The surface this binder covers is a helical face of a winged helix-turn-helix transcriptional regulator from Bacteroidota. A tryptophan, a phenylalanine and a tyrosine lie together there, bordered by polar and charged side chains. The binder is a 71-residue minibinder. All structures and binding outcomes here are computed, not measured.

Target sequence: MSDEKNTYCKCLYYSANALARIITKIAEEEFVVVNLAPSYAFVVMTVNKRPGLLAGELAEIMMLTPSTVTRLLEKLENQQLVKRHTEGRITMIYPTPKSVEINQEIQAAWFKLYTRYTDILGKEFAQQLTEDIFISAVKLDTK

Starting binder sequence: NFVKEAFKIMYEMLDNLDDDEEFKKLLKRLKELIEKIKKSKKKNSKKAKELIKILEDFIDFVLFLRKRSQQ

Predicted starting complex, target first:
Amino acid sequence: MSDEKNTYCKCLYYSANALARIITKIAEEEFVVVNLAPSYAFVVMTVNKRPGLLAGELAEIMMLTPSTVTRLLEKLENQQLVKRHTEGRITMIYPTPKSVEINQEIQAAWFKLYTRYTDILGKEFAQQLTEDIFISAVKLDTK
Amino acid sequence: NFVKEAFKIMYEMLDNLDDDEEFKKLLKRLKELIEKIKKSKKKNSKKAKELIKILEDFIDFVLFLRKRSQQ
Repeated sequence: MSDEKNTYCKCLYYSANALARIITKIAEEEFVVVNLAPSYAFVVMTVNKRPGLLAGELAEIMMLTPSTVTRLLEKLENQQLVKRHTEGRITMIYPTPKSVEINQEIQAAWFKLYTRYTDILGKEFAQQLTEDIFISAVKLDTK
Repeated sequence: NFVKEAFKIMYEMLDNLDDDEEFKKLLKRLKELIEKIKKSKKKNSKKAKELIKILEDFIDFVLFLRKRSQQ
């Protein structure tokens, strides 16, 4: 290990971003079979779980900005994977027959992603790490 | 067959993560299926051992998904 790497890995920003890049690549590999980036696949799965979910609720669930959610939904609607219905200032999100068809493949990819990193890291360590990362994100996300 | 029944239960469990009563019924059914496989004539086959591992890993997965986290 280089002297610089040994020092930088002590910084939460450095190590968290290294892990994010690595886990993203692993997730992309498992989700290839559904032809959908993991972030989009999670949106599709959420919409299938909660038909009629509000765009604001989706932003909260995904921990994304409203503008990011709008862009994701536009892409998914163009692919006929979701359908938006707007009344006034409220946008409701619905699944489509196409998204219902692929939902089980998405869930299978999600489970395969889980088993892949738990087999490498060990189940107890991976679960604790997952909880610690999420709790840290919540604590650090000051508004 | 064991594989078809297993996948049916697994997907039903994912659809019922928020329903404590239905989830517990499905978990019991899945654990019973694992025991049936362990008592089968092919329990030592490569396929049976692989299916048992998949099902045990899946139980771990869904139990973790149901854990309450602070937000």

Two binder helices meet the target. Helix 1 reaches target Lys49, Gln104, Gln107 and Phe111. Helix 3 crosses the target's aromatic patch of Trp110, Phe111 and Tyr114, and also meets a polar stretch from Asp119 to Glu131. Each candidate is made from the best design so far, called the reference, and compared with it. Changes always refer to the binder.

The first candidate combines p.Asp57Val and p.Phe61Ala in helix 3. Binder Asp57 rests against target Phe111, near the like charge of target Asp119, while binder Phe61 touches all three rings of the aromatic patch. Incorporating the pair is predicted to reduce affinity greatly. No reliable bound arrangement emerges. Alanine probably leaves a gap where the ring lay, although either change could be responsible.

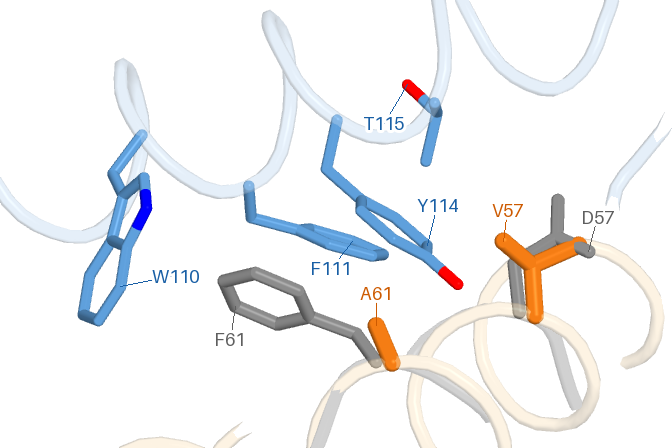
The changes p.Asp57Val and p.Phe61Ala are laid onto the reference pose, with old side chains gray, new ones orange, and target Trp110, Phe111, Tyr114 and Thr115 blue. Each close-up shows one of several predicted models, with close polar atoms joined by dashes; the text goes by what most predictions agree on, which may be fewer bonds.

Next, p.Asp57Phe comes with p.Gln71Ile. The first replaces the aspartate beside target Phe111, and the second a terminal loop residue that only grazes target Val138. This combination is likely to be highly detrimental to binding. The binder cannot be placed with confidence, so contacts offer no explanation. One possibility is that position 57 has too little room for a ring.

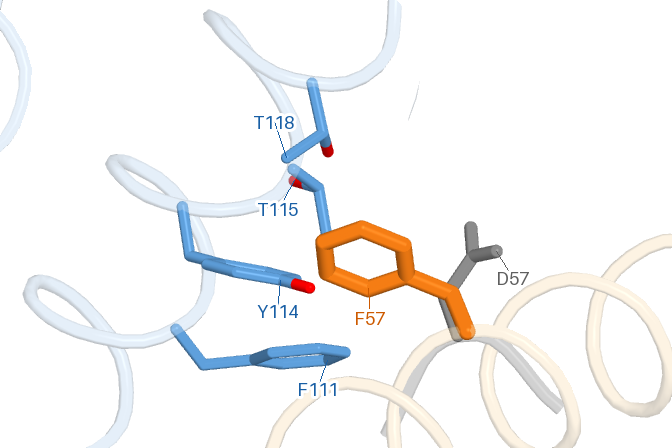
The change p.Asp57Phe is overlaid on the reference pose beside target Phe111, Tyr114, Thr115 and Thr118.

Another candidate joins p.Asp60Arg to p.Phe61Ala. Binder Asp60 forms a salt bridge with target Lys123, and its neighbour Phe61 lies on the aromatic patch. With these changes, the complex is expected to form far less readily. Its geometry is uncertain. Arginine would set a positive charge against a lysine while alanine strips away nonpolar surface, and both could contribute.

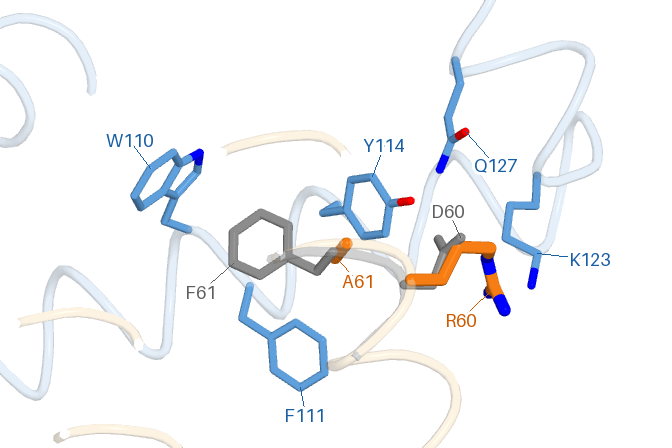
The changes p.Asp60Arg and p.Phe61Ala are placed on the reference pose with target Trp110, Phe111, Tyr114, Lys123 and Gln127.

In helix 1, p.Leu14Asn replaces a leucine that leans on target Gln107. It yields a binder predicted to be roughly equivalent to the reference, and is not kept. Asparagine touches the same glutamine, which suggests that this contact does not require a hydrophobic side chain.

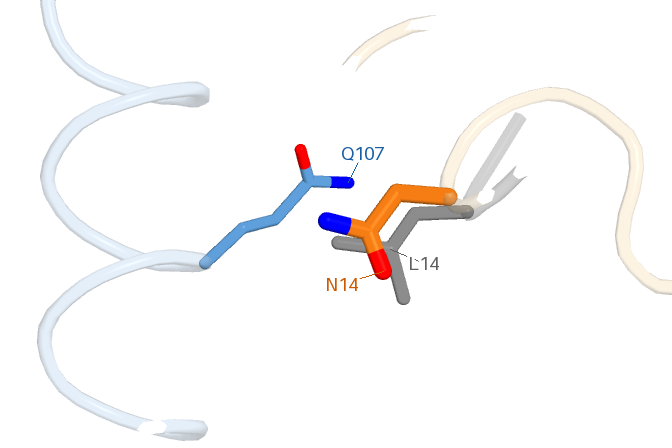
The change p.Leu14Asn appears beside target Gln107.

Also in helix 1, p.Phe7Tyr adds a ring hydroxyl and p.Tyr11Phe removes one. Binder Phe7 has no consistent target contact, and binder Tyr11 lies against target Gln104. Predicted binding is improved, and this candidate becomes the reference. Binder Phe11 now meets both Gln104 and Gln107 of the target, and binder Asp15 gains a hydrogen bond to that Gln107. The new Tyr7 has no lasting partner. Helix 1 may settle more closely against the glutamines, but the gain cannot be assigned to either change alone.

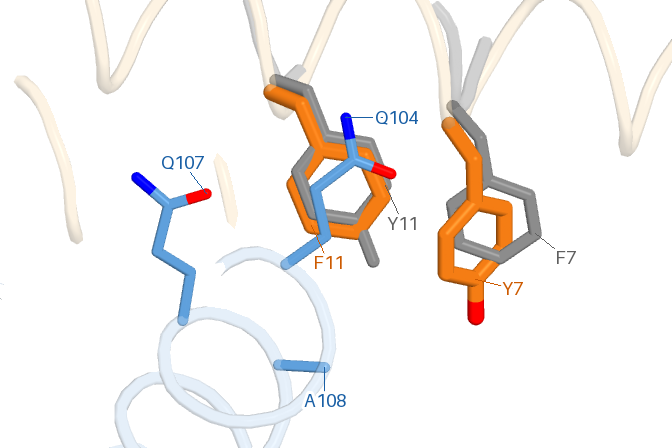
The changes p.Phe7Tyr and p.Tyr11Phe are shown with target Gln104, Gln107 and Ala108.

On this background, p.Asp15Phe replaces the aspartate bonded to target Gln107, and p.Phe61Tyr adds a hydroxyl to the ring on the aromatic patch. For this variant, computed affinity falls steeply. There is no dependable pose to inspect. A phenylalanine side chain cannot keep the hydrogen bond, and burying a hydroxyl without a partner is costly, so each change is a plausible cause.

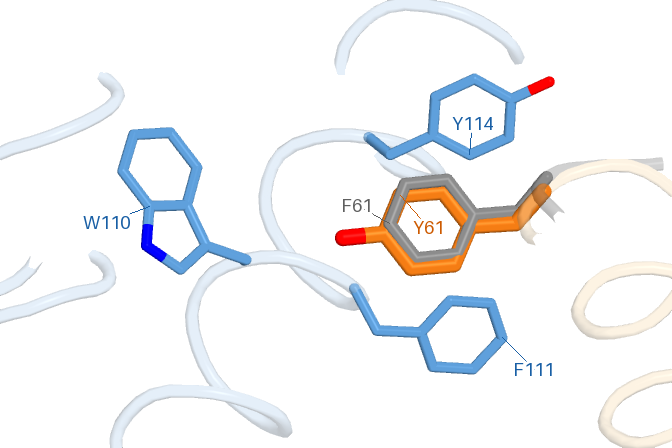
The change p.Phe61Tyr is shown among target Trp110, Phe111 and Tyr114.

Near the end of helix 3, p.Arg68Met replaces an arginine with no persistent target contact. Incorporating it is expected to reduce affinity. Yet methionine does touch target Glu131 and Phe134, so the contacts do not explain the loss. Arginine's positive charge might help at a distance near the glutamate. An added contact need not mean a better design.

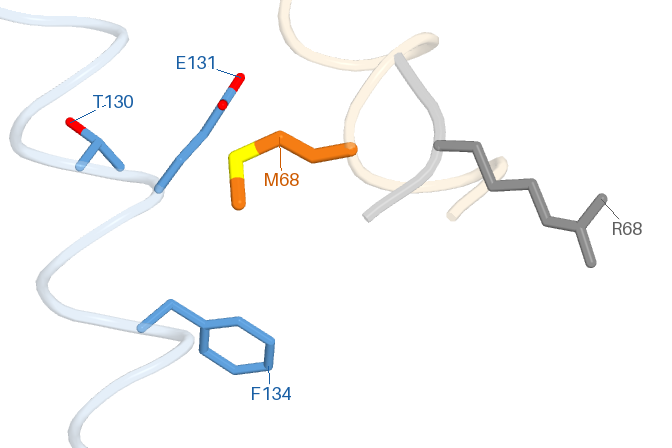
The change p.Arg68Met appears with target Thr130, Glu131 and Phe134.

The pair p.Phe61His and p.Phe64Tyr alters two rings of helix 3. Binder Phe61 covers the aromatic patch, while binder Phe64 lies along target Gln127, Thr130 and Glu131. Relative to the reference, the pair is likely to be very harmful to binding. The modelled complex has no well-defined arrangement. Both replacements are more polar, and may be harder to take out of water and press against the target.

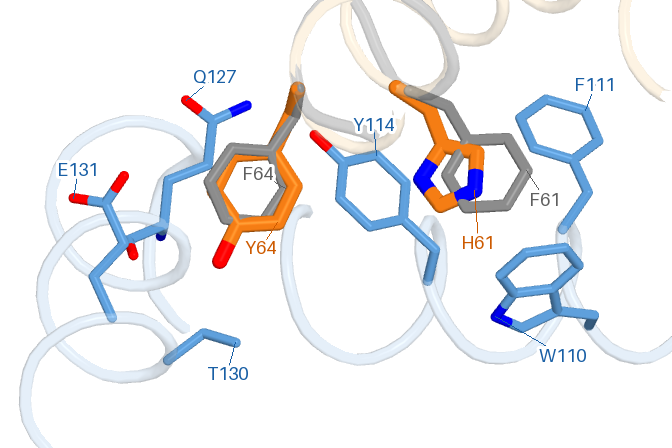
The changes p.Phe61His and p.Phe64Tyr are overlaid on the reference pose with target Trp110, Phe111, Tyr114, Gln127, Thr130 and Glu131.

Now take p.Phe11Met with p.Asp57Glu. Binder Phe11 touches target Gln104 and Gln107. In this reference, binder Asp57 forms a salt bridge to target Lys123 as well as lying by Phe111 and Asp119. After both changes, the complex is predicted to form much less readily. Binder Met11 keeps the glutamine contacts. Binder Glu57 adds target Thr115 but loses the bridge and stays near Asp119, and the bridge from binder Lys53 to target Asp119 also disappears. The longer acid may disturb this network of charges, though losing the ring at position 11 could matter too.

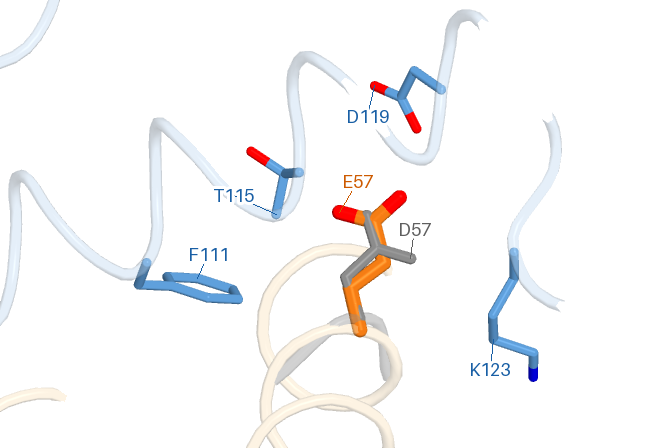
The change p.Asp57Glu is shown with target Phe111, Thr115, Asp119 and Lys123.

The change p.Phe58Met replaces a helix 3 ring that rests on target Phe111. It yields a binder predicted to be tighter, and is carried forward in the new reference. Methionine keeps that contact, and binder Tyr7 now settles against target Ala108 and Phe111. Meanwhile, binder Asp15 loses its hydrogen bond to target Gln107, and binder Asp18 loses a salt bridge to target Lys49. A flexible chain may let the two helices fit around Phe111 better than a rigid ring does, enough to outweigh those polar losses.

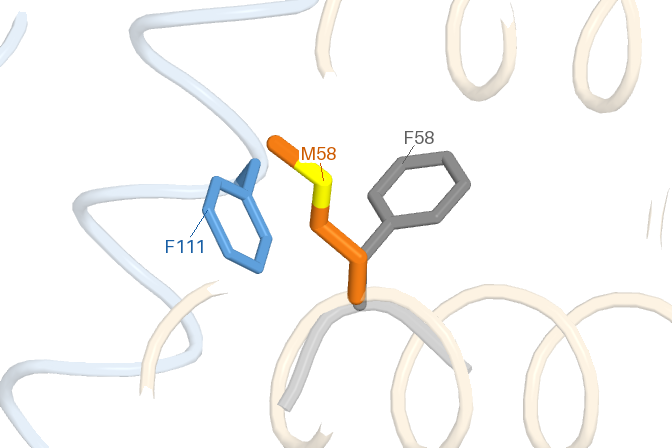
The change p.Phe58Met appears beside target Phe111.

Returning to helix 1, p.Leu14Met replaces a residue that touches target Gln107 and here has a backbone hydrogen bond with target Lys49. Modelled binding is essentially preserved, and the reference stays. Methionine reaches target Trp110 as well as Gln107, and binder Asp15 regains its bond to Gln107, but the backbone bond is gone. These shifts may offset one another at a position that also tolerates asparagine.

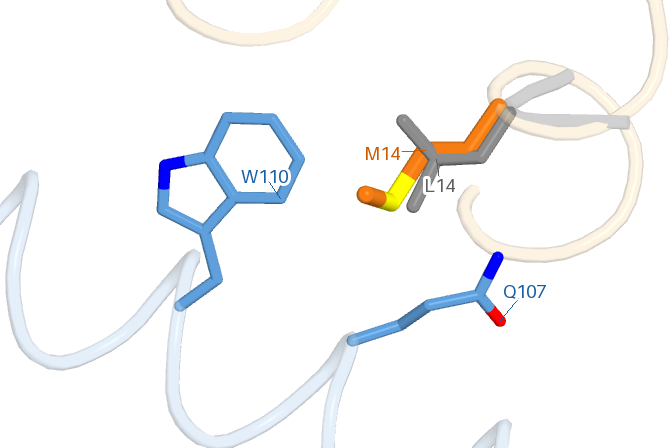
The change p.Leu14Met is shown with target Gln107 and Trp110.

In the next candidate, p.Phe61Asn accompanies p.Leu65Trp. Both original residues touch target Trp110, and binder Phe61 also meets target Phe111 and Tyr114. Expected affinity drops far below that of the reference. No trustworthy placement results. A small amide probably covers the patch poorly, and the bulky tryptophan either fails to compensate or adds crowding of its own.

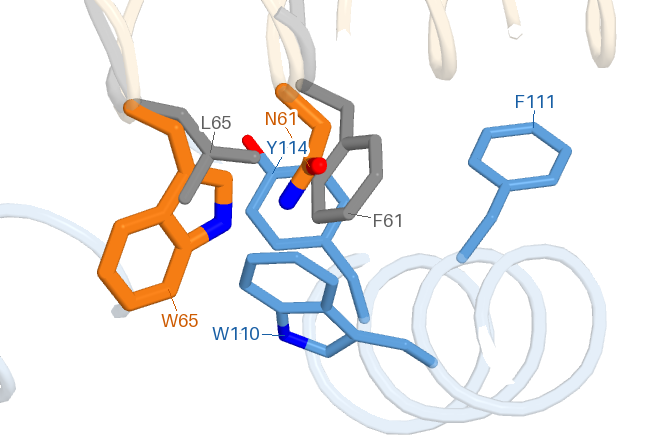
The changes p.Phe61Asn and p.Leu65Trp are laid onto the reference pose by target Trp110, Phe111 and Tyr114.

Consider p.Asp57Glu together with p.Lys67Glu. Binder Asp57 touches target Phe111 and Thr115 and pairs with target Lys123, while binder Lys67 pairs with target Glu131. Incorporating both is predicted to reduce affinity. Binder Glu57 keeps its packing but not its salt bridge, and binder Glu67 has no stable contact. Binder Asp15 gains a backbone hydrogen bond with target Lys49. The lost charge pairs probably outweigh that gain, in unknown shares.

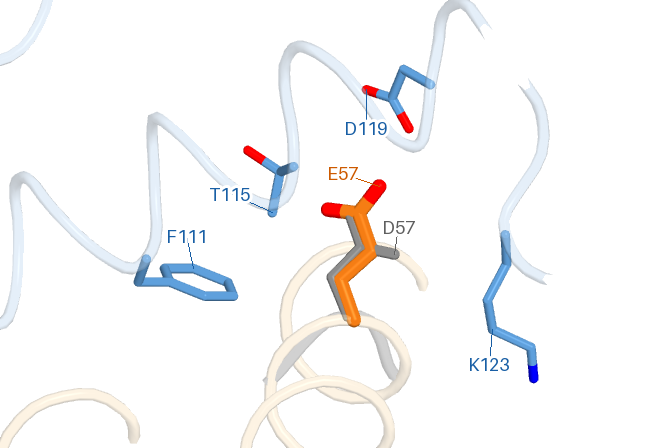
The change p.Asp57Glu appears among target Phe111, Thr115, Asp119 and Lys123.

The changes p.Asp60Gln and p.Phe64Asn put two amides into helix 3. Binder Asp60 now hydrogen bonds to target Tyr114 and Gln127 and lies against Lys123, and binder Phe64 spans target Gln127, Thr130 and Glu131. The combination is likely to be severely detrimental to binding. Where the binder sits becomes unclear. Glutamine may not reproduce the aspartate's bonding geometry, and asparagine offers much less packing surface than a ring.

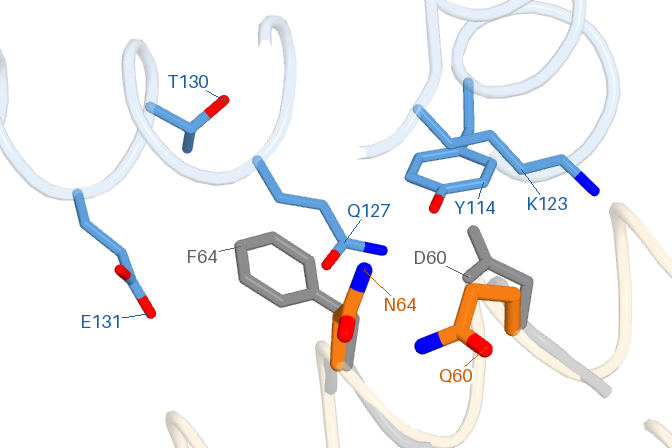
The changes p.Asp60Gln and p.Phe64Asn are set on the reference pose with target Tyr114, Lys123, Gln127, Thr130 and Glu131.

With p.Asp60Asn and p.Phe61Tyr, the changes fall on adjacent binder residues that both touch target Tyr114. The complex is expected to form far less readily. No convincing bound structure is found. Both side chains nearly keep their shapes, which suggests sensitivity to the missing charge, the added hydroxyl, or both.

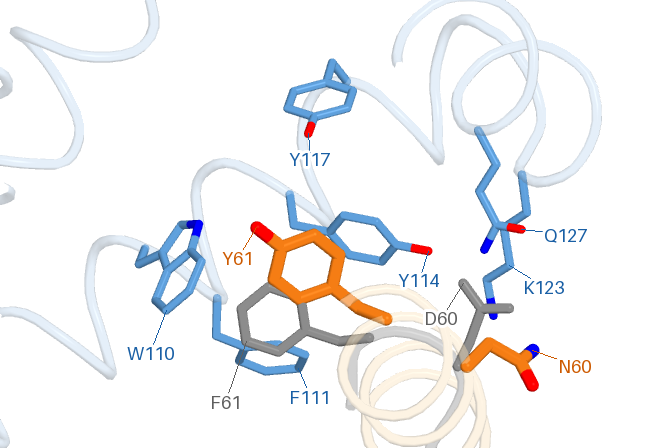
The changes p.Asp60Asn and p.Phe61Tyr are overlaid on the reference pose with target Trp110, Phe111, Tyr114, Tyr117, Lys123 and Gln127.

On its own, p.Phe61Ile exchanges the ring on the aromatic patch for a branched aliphatic chain. It yields a binder predicted to be much looser. The pose is unresolved, but here the loss belongs to a single change. Hydrophobicity alone appears insufficient. The patch probably needs a flat, nonpolar ring, a reading consistent with the candidates carrying alanine, asparagine, histidine or tyrosine here.

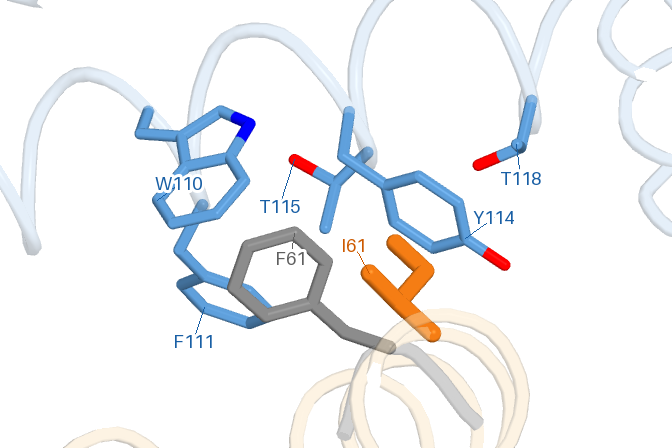
The change p.Phe61Ile is placed on the reference pose among target Trp110, Phe111, Tyr114, Thr115 and Thr118.

Another pairing is p.Asp57Asn with p.Arg68Phe. Binder Asp57 contacts target Phe111, Thr115 and Lys123, while binder Arg68 just brushes target Glu131. Computed binding is impaired. Binder Asn57 retains only the contact with Phe111, and binder Phe68 merely skims target Glu131 and Phe134. Neutralizing the aspartate removes the like charge near target Asp119 but also sacrifices the salt bridge. That trade may be unfavourable, although replacing the arginine, already costly with methionine, could also account for the result.

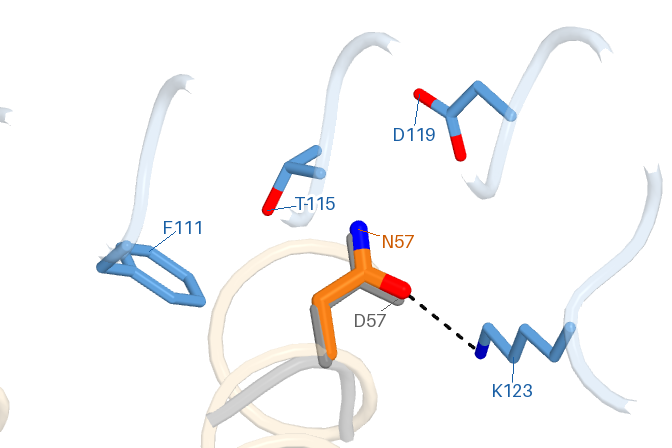
The change p.Asp57Asn is shown with target Phe111, Thr115, Asp119 and Lys123.

The changes p.Tyr7Val and p.Phe64Leu involve both contacting helices. Binder Tyr7 rests on target Ala108 and Phe111, and binder Phe64 on target Gln127, Thr130 and Glu131. For this variant, predicted affinity falls sharply. Its contacts cannot be read reliably. Smaller aliphatic chains may fail to span what the rings cover, but the two effects cannot be separated.

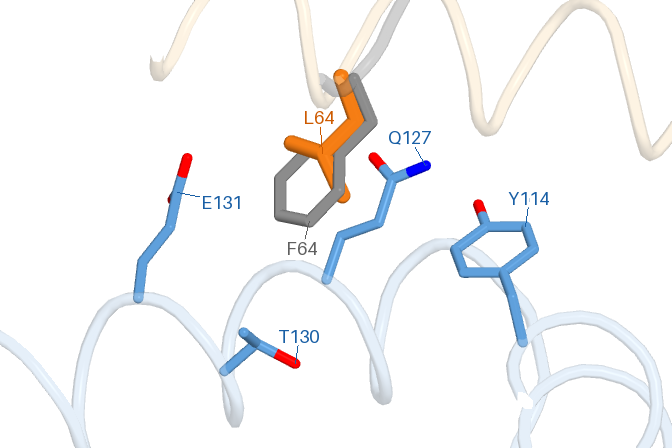
The change p.Phe64Leu is laid onto the reference pose near target Tyr114, Gln127, Thr130 and Glu131.

In helix 3, p.Val62Thr swaps a methyl group for a hydroxyl on a residue with no regular target partner. Incorporating it is predicted to leave affinity about the same, and the reference is retained. Threonine likewise makes no sustained contact, which probably explains why a replacement of similar shape matters little.

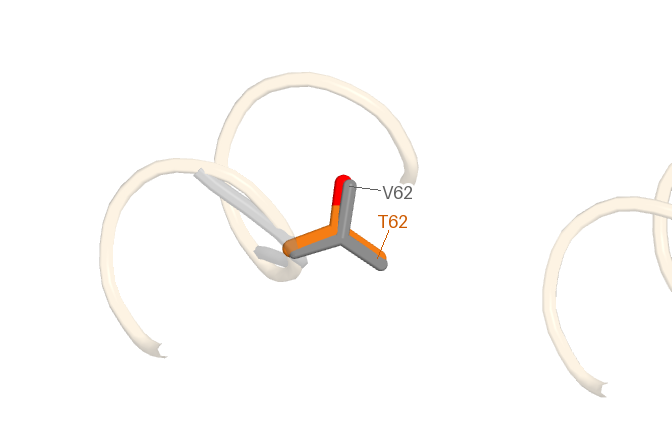
The change p.Val62Thr is shown with no target residue close enough to draw.

The best design overall carries p.Phe7Tyr, p.Tyr11Phe and p.Phe58Met. It is predicted to bind far better than the starting design, and its interface is modelled with confidence.

Final binder sequence: NFVKEAYKIMFEMLDNLDDDEEFKKLLKRLKELIEKIKKSKKKNSKKAKELIKILEDMIDFVLFLRKRSQQ

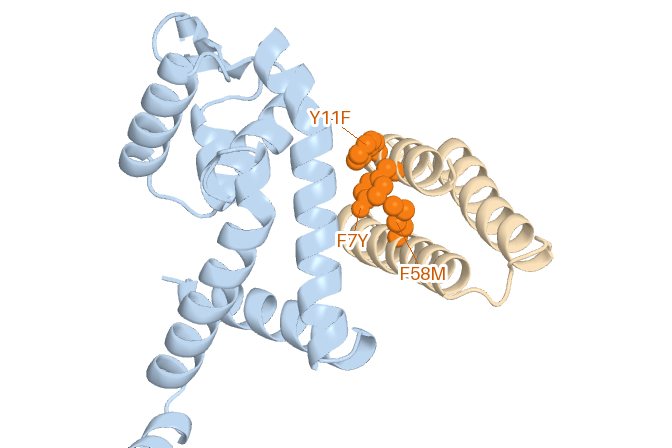
The whole final complex shows the target in pale blue, the binder in pale orange, and side chains that differ from the start as orange spheres.

The predictions favour a binder that fits nonpolar side chains closely around target Trp110, Phe111 and Tyr114. Phenylalanine at binder position 61 and methionine at 58 have the most direct support, each from a single change. Binder Tyr7 and Met10 also meet target Phe111, and binder Leu65 meets target Trp110. Tyr7 and Phe11 of the binder are favoured as a pair, with the latter lying over target Gln104, Gln107 and Ala108.

Along the polar stretch, the predictions favour keeping binder Phe64 across target Gln127, Thr130 and Glu131, and short acids at binder positions 57 and 60, the first pairing with target Lys123 and the second bonding to target Tyr114 and Gln127. Binder Lys53 and Lys67 complement target Asp119 and Glu131, respectively. These preferences are less certain because they rest on paired changes or on contacts alone.

Binder positions 14 and 62 tolerate the replacements tried, without predicted gain. The things to avoid are shrinking the rings at 61 and 64 or making them polar, lengthening or neutralizing the aspartates, reversing paired charges, and trading binder Arg68 for a hydrophobic residue.